Binder replacements at the surface of a Bradyrhizobium SAM-dependent methyltransferase

The binder covers an exposed β-strand of a SAM-dependent methyltransferase from Bradyrhizobium, along with the flanking helices, where hydrophobic side chains lie among arginines.

Target sequence: MPDLTEDALRRSGIKRSMRVLDLQCGTGEASLLIARLTGYCGLVVGVDRSAEAVDAAERRATLAGCCYWTRFVTADPTAFVPHGRFDAAVVRLPLLRQVKRVTFLRLSDCVRPGGILLVLGKPAGDVDSILHRFGSRLS

Starting 68-residue minibinder: DDEEERRRSLDRYADFVIVIRLTRRVKRLIRRVLTSDDGEDGGSFFYFLFVALLSSKDVEVFFSEENQ

Predicted complex (target, then binder):
Amino acid sequence: MPDLTEDALRRSGIKRSMRVLDLQCGTGEASLLIARLTGYCGLVVGVDRSAEAVDAAERRATLAGCCYWTRFVTADPTAFVPHGRFDAAVVRLPLLRQVKRVTFLRLSDCVRPGGILLVLGKPAGDVDSILHRFGSRLS
Amino acid sequence: DDEEERRRSLDRYADFVIVIRLTRRVKRLIRRVLTSDDGEDGGSFFYFLFVALLSSKDVEVFFSEENQ
């Protein structure tokens, strides 16, 4: 089961040595999958508003053996301004729906030209019909 | 059972992954859409932006295993 999500992340273009921002990382589930894909030469920065979640993510990273290339930050993911550049950013659809225009511009700007923005979500309403049209383009 | 746990696990991560390649063209589109009007329509700009982006070759969608 976790392997299926990891396969989707890998097929999305996350590769070894990438620097990846994980907005609203929670207790680190996706961050650690990403860390497995990037390996120790990469970096995953997870951001979550909950200090409790960040603490859990840090412990999980230590137990999984990837704490040397993962970082977790307690901060508001809708206002977080990274100082470095990233190869990819991962966001959850509910967070993305709630952000203002300037926040989306920040996400676009913090990722290098040619980099990747990944949106993780569940289909809902009008987004469902858009995704169905896109899905037929892929087949 | 294993199928129930698998479904719950997929719900925990995502049913889909949308991949947006932030080429220079896509970044210009994002900036143009997001700076072309007032800031009042937070939710509606998301819909327009997604429709515009999904019409380009720079966006791919992957569904979890049941949707392939």
């Amino acid at each position: 089961m976790p392997d299926l999500t990891e396969d989707a992340l890998r097929r999305s273009g996350i590769k070894r040595s990438m620097r990846v921002l994980d907005l609203q990382c929670g207790t680190g589930e996706a961050s650690l999958l990403i860390a497995r894909l990037t390996g120790y030469c990469g970096l995953v920065v997870g951001v979550d508003r909950s200090a409790e979640a960040v603490d859990a993510a840090e412990r999980r990273a230590t137990l999984a053996g990837c704490c040397y290339w993962t970082r977790f930050v307690t901060a508001d993911p809708t206002a977080f301004v990274p100082h470095g550049r990233f190869d990819a950013a991962v966001v959850r659809l509910p967070l993305l729906r709630q952000v203002k225009r300037v926040t989306f511009l920040r996400l676009s700007d913090c990722v290098r030209p040619g980099g990747i923005l990944l949106v993780l979500g569940k289909p809902a309403g009008d987004v469902d019909s858009i995704l169905h049209r896109f899905g037929s383009r892929l087949s | 059972d294993d199928e129930e746990e698998r479904r719950r696990s997929l719900d925990r991560y995502a049913d889909f992954v949308i991949v947006i390649r932030l080429t220079r063209r896509v970044k210009r589109l994002i900036r143009r859409v997001l700076t072309s009007d007032d800031g009042e329509d937070g939710g509606s700009f998301f819909y327009f932006l997604f429709v515009a982006l999904l019409s380009s070759k720079d966006v791919e969608v992957f569904f979890s295993e049941e949707n392939q």

The binder's first strand pairs with the target's G114 to G121. Its second helix lies against target F104 and L105, and its third reaches L96, I130 and F134. All structures and outcomes here are model predictions, with no experimental test behind them. Replacements are always in the binder, and the residues they contact belong to the target.

(1) The first variant changes L to I at position 54, V to L at position 59 and E to R at position 65. Only L54, in the third helix, has a steady partner, target F134. Predicted binding is essentially unchanged, and the starting design remains the running best. I54 keeps F134 and adds L138, consistent with a conservative exchange.

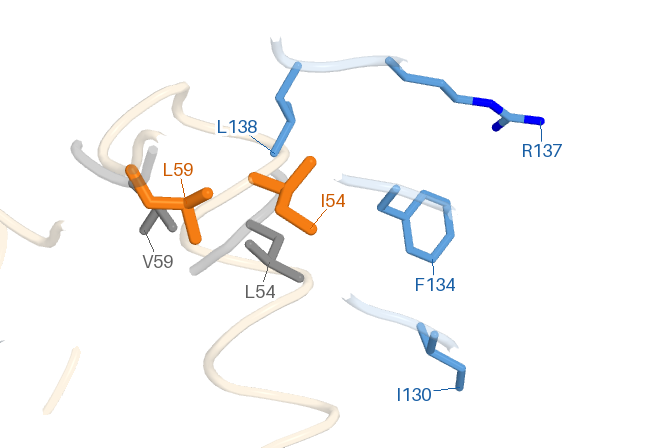
L to I at position 54 and V to L at position 59, with old side chains gray, new ones orange and target residues, including F134 and L138, blue. The close-ups each come from a single predicted structure, whose polar contacts are dashed; the discussion ignores those that don't recur across predictions.

(2) Next come G to D at position 42, F to W at position 45 and V to D at position 51. Of these, only third-helix F45 has steady contacts, with target K100 and R101. The variant is predicted to bind more tightly and becomes the running best. W45 adds V99 and F104, while D51 forms a salt bridge with R133. The broader ring, the charge pair or both may contribute.

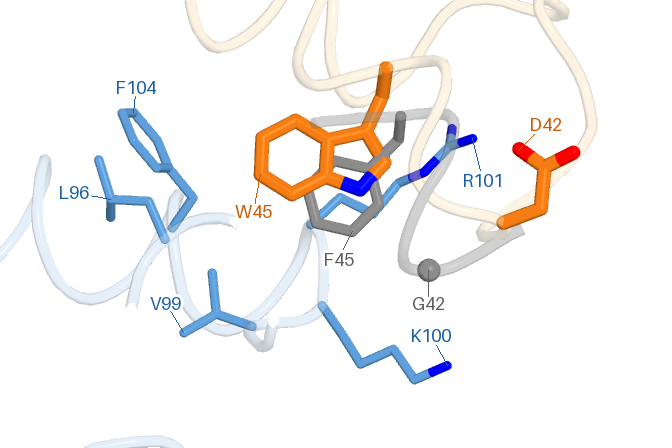
F to W at position 45 and G to D at position 42, near target K100, R101 and F104.

(3) Y to A at position 13, D to W at position 51 and F to Q at position 63 alter residues that respectively graze target K122, pair with R133 and contact F134 and L138. The prediction is level, so none is kept. W51 trades the salt bridge for contact with F134, suggesting that the charge pair is replaceable.

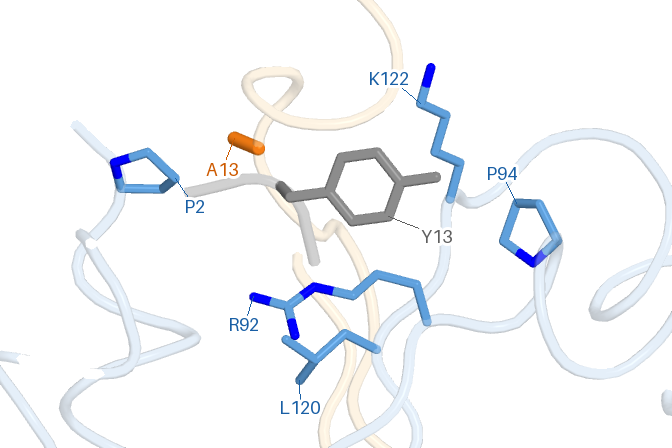
Y to A at position 13, near target L120 and K122.

(4) This variant combines D to G at position 41, W to Y at position 45 and L to F at position 54. Beforehand, D41 pairs with target R101, W45 covers V99 to R101 and F104, and the L54 backbone bonds to R137. Expected binding holds steady, leaving the running best in place. Y45 keeps the same partners, and binder D42 takes over the salt bridge, which may compensate.

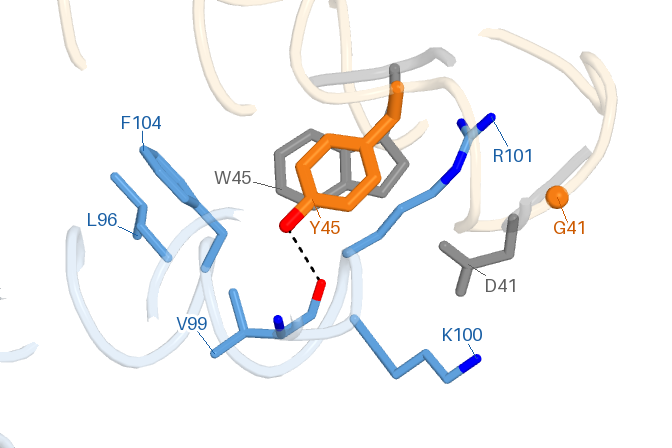
W to Y at position 45 and D to G at position 41, near target V99, R101 and F104.

(5) The replacements are Y to D at position 13, D to E at position 15 and L to D at position 54. Y13 grazes target K122, while the D15 and L54 backbones bond to G121 and R137. The set is computed to be neutral and is dropped. E15 preserves the strand pairing, and a D54 salt bridge to R133 brings no evident net gain.

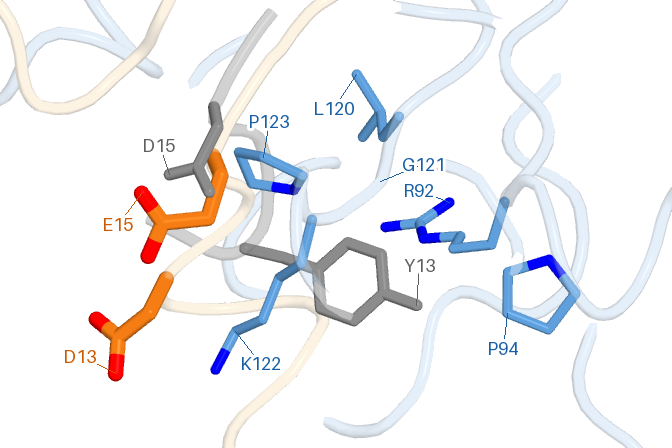
D to E at position 15 and Y to D at position 13, near target G121, K122 and P123.

(6) E to A at position 40 and D to G at position 41 alter a loop touching target R101, while F to T at position 46 removes a ring from L93, L96, R97 and I130. Modelled binding scarcely shifts, and the running best stands. T46 touches only L96 and G41 loses contact, so neither former side chain appears essential.

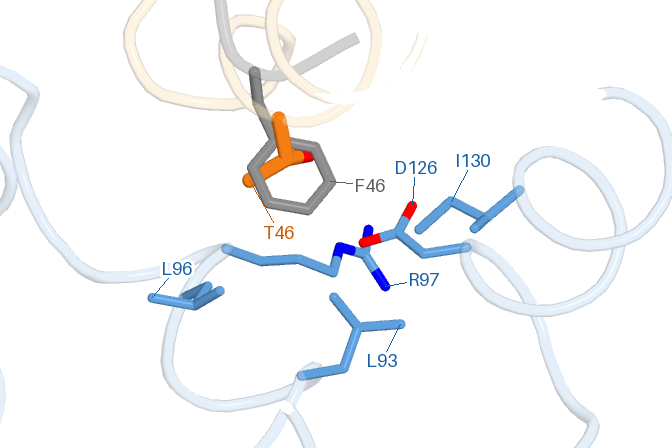
F to T at position 46, near target L93, L96, R97 and I130.

(7) F to W at position 16 accompanies I to Y at position 30 and L to M at position 49. First-strand F16 contacts target L93, G121, L131 and F134, and both helical residues meet F104. The combination is expected to hurt and is discarded. W16 shifts toward V119 and V127, while Y30 and M49 retain F104. The larger rings may fit these sites poorly.

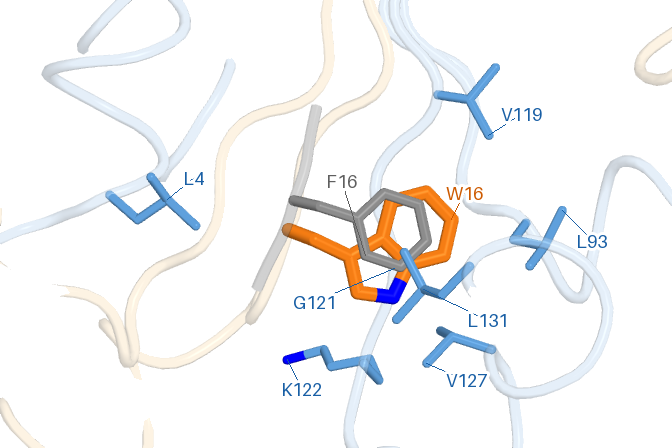
F to W at position 16, near target L93, V119 and V127.

(8) The next changes are D to S at position 15, E to P at position 40 and L to A at position 54, whose backbones bond to target G121, R101 and R137, respectively. This variant comes out ahead in the prediction and becomes the running best. S15 touches D3 but loses the G121 bond, P40 grazes R101, and A54 adds R133. These contacts do not readily explain the gain.

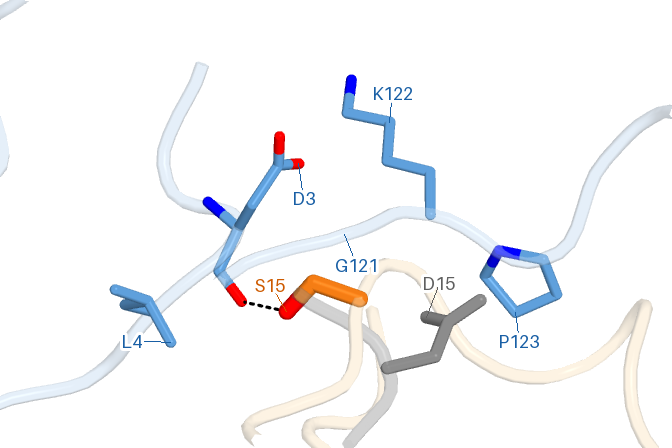
D to S at position 15, near target D3, G121 and P123.

(9) R to N at position 6, I to N at position 20 and A to E at position 54 follow. R6 has no steady partner, first-strand I20 rests on target L117, and A54 meets R133 and R137. The set is predicted to diminish binding sharply and is rejected. E54 pairs with R137, and N20 hydrogen-bonds to L117 but loses the hydrophobic contact. Burying a polar amide there is a likely cost.

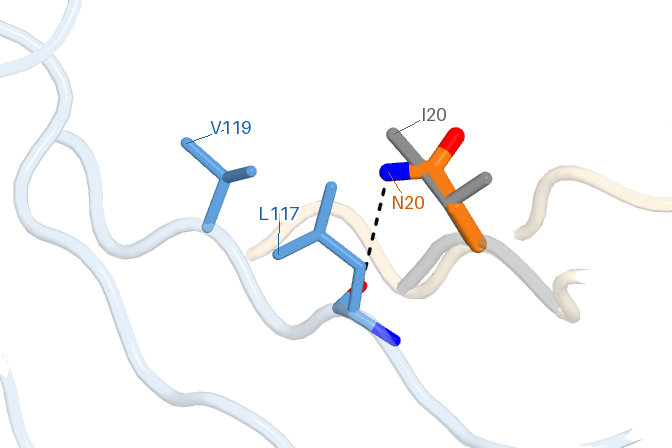
I to N at position 20, beside target L117 and V119.

(10) This variant carries A to G at position 14, D to G at position 41 and Y to L at position 47. Only Y47 has substantial contacts, with target I130 and R133. No appreciable change in binding is predicted, and nothing carries forward. L47 retains R133, and the two loop residues apparently have little to lose.

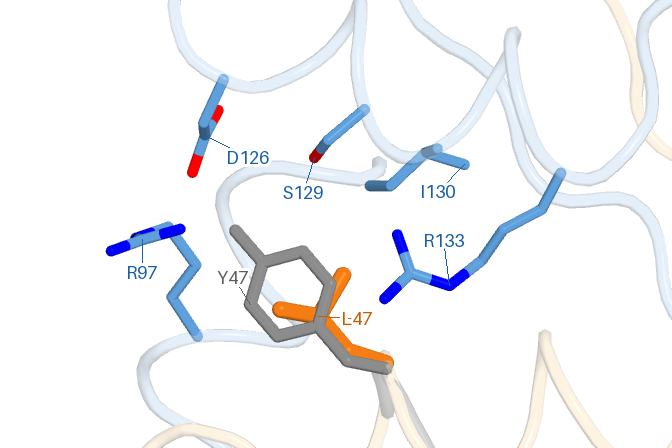
Y to L at position 47, near target I130 and R133.

(11) F to V at position 46, S to D at position 55 and F to L at position 63 come together. F46 contacts target R97 and I130, S55 grazes R137, and second-strand F63 meets L131 and L138. The combination is computed to be favorable and becomes the running best. V46 contacts L96 and R97, D55 stays peripheral, and L63 keeps L131. Binder S15 recovers its G121 backbone bond, so smaller side chains may let the strand settle.

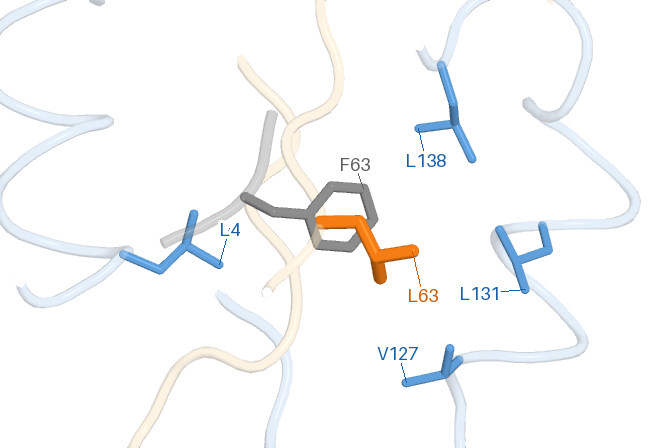
F to L at position 63, near target L131 and L138.

(12) The replacements are K to N at position 27, L to A at position 49 and L to A at position 63. Second-helix K27 bonds to the target backbone at S108 and V111, and the leucines contact F104 and L131. The variant is predicted to bind more weakly and is dropped. N27 and A49 lose their contacts, probably through shorter reach, while A63 shifts to L138.

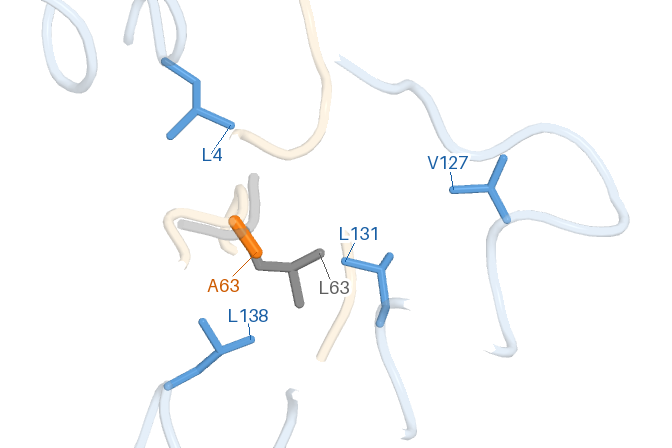
L to A at position 63, near target L131 and L138.

(13) L to H at position 10 joins I to D at position 30 and V to Q at position 46. L10 lacks a steady partner, I30 rests on target F104, and V46 meets L96 and R97. This variant comes out far behind in the prediction and is set aside. D30 and Q46 hydrogen-bond to S108 and L96, respectively. Since position 46 tolerates polar threonine in variant 6, the charge beside F104 is the likelier cause.

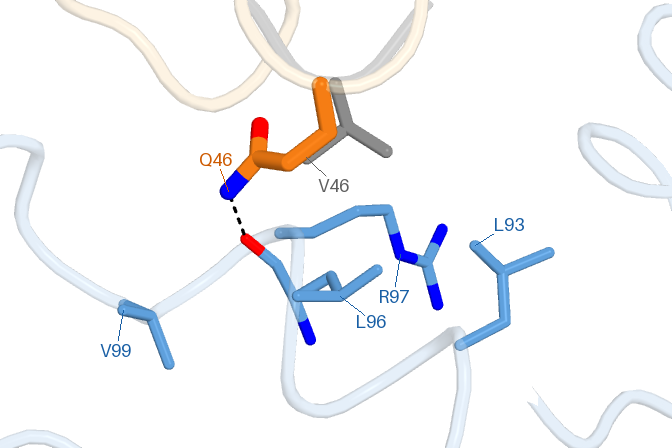
V to Q at position 46, near target L96 and R97.

(14) Next are I to K at position 18, F to I at position 62 and E to R at position 65. First-strand I18 contacts target F134, F62 meets A8 and R11, and E65 grazes M1. The changes are expected to hurt and are not kept. I62 retains both partners, whereas K18 keeps its backbone bond to V119 but loses F134, suggesting that charge suits this hydrophobic site poorly.

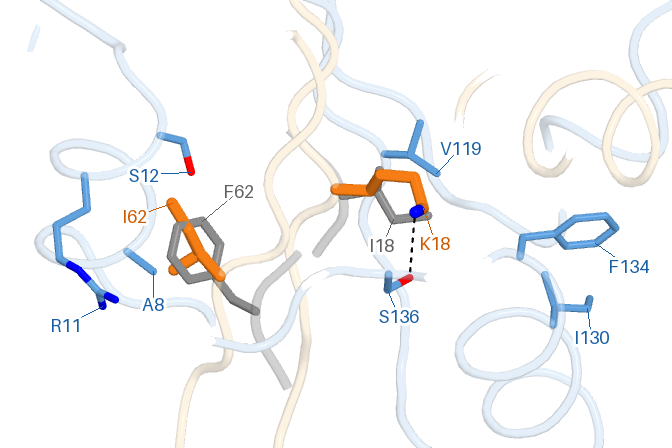
I to K at position 18 and F to I at position 62, near target A8, R11, V119 and F134.

(15) This variant has R to H at position 6, L to K at position 53 and N to L at position 67. R6 lacks steady contact, L53 grazes target F134, and N67 touches V127. Much weaker binding is predicted, so the running best stays. K53 brushes R137 and L67 loses contact. These small changes hardly explain the drop, though lysine may disturb the third helix's packing.

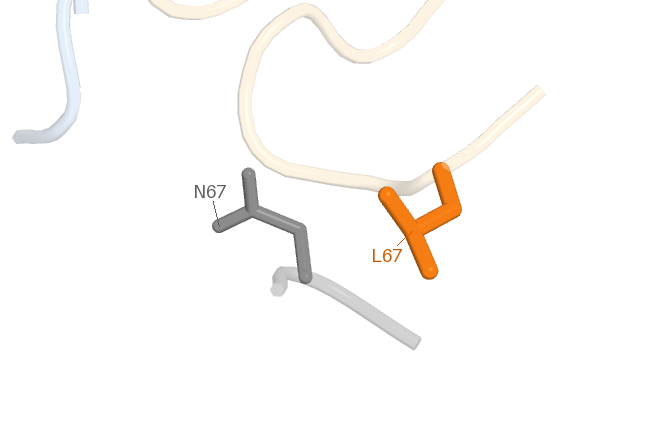
N to L at position 67, with the old binder overlaid on the new pose and no target residue near enough to draw.

(16) W to F at position 45, S to T at position 56 and L to F at position 63 follow. W45 contacts target L96, R101 and F104 and bonds to the V99 backbone, S56 bonds to R137, and L63 meets L131. The set is computed to be unfavorable and is discarded. T56 only grazes R137, and F63 keeps L131. F45 fills much the same site but, unlike tryptophan or tyrosine, cannot donate the hydrogen bond, which may matter.

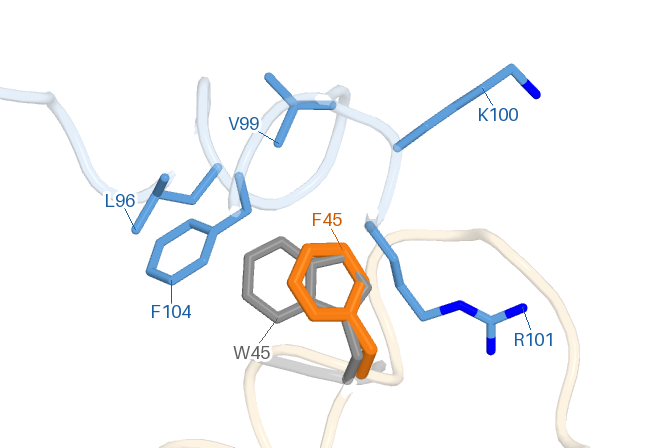
W to F at position 45, near target V99, R101 and F104.

(17) R to Y at position 31 accompanies Y to H at position 47 and L to Q at position 53. R31 pairs with target D109, Y47 bonds to R97 and D126, and L53 grazes F134. The replacements are predicted to diminish binding greatly and are rejected. Y31 and H47 meet L105 and I130 instead, and Q53 has no steady partner. Lost polar bonds, or again a polar residue at position 53, could be responsible.

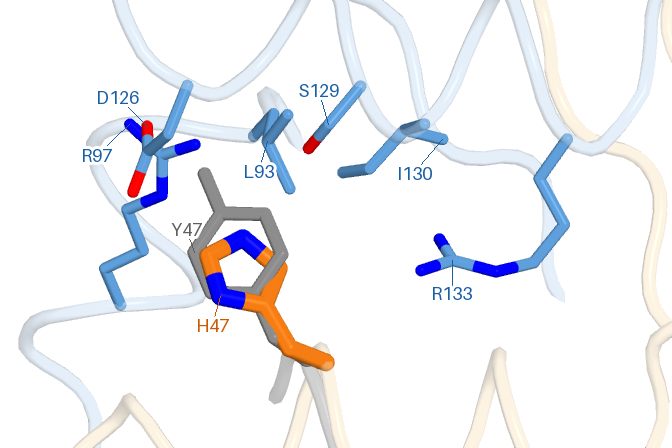
Y to H at position 47, near target R97, D126 and I130.

The overall best is variant 11, which also carries the replacements of variants 2 and 8 and is predicted to bind far more tightly than the starting design.

Final sequence: DDEEERRRSLDRYASFVIVIRLTRRVKRLIRRVLTSDDGPDDGSWVYFLFDALADSKDVEVFLSEENQ

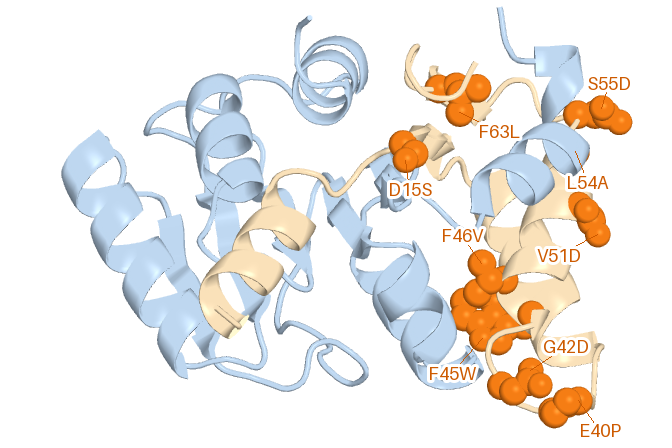
The final complex, with the target pale blue, the binder pale orange and side chains that differ from the start as orange spheres.

The predictions favor a binder strand paired with target G114 to G121 and bearing hydrophobic F16, I18 and I20. Around target F104, they favor aliphatic residues at binder positions 30 and 49 and an aromatic hydrogen-bond donor at 45. Binder K27 and R31 supply long, basic side chains that reach the target backbone and D109. Modest hydrophobic residues suffice at positions 46 and 63, while 13, 41 and 54 appear tolerant. The changes to avoid are polar or charged residues at 18, 20, 30 and 53, extra bulk at 16 and 30, and shortening at 27 and 49. Because every variant combines replacements, each of these preferences remains an inference.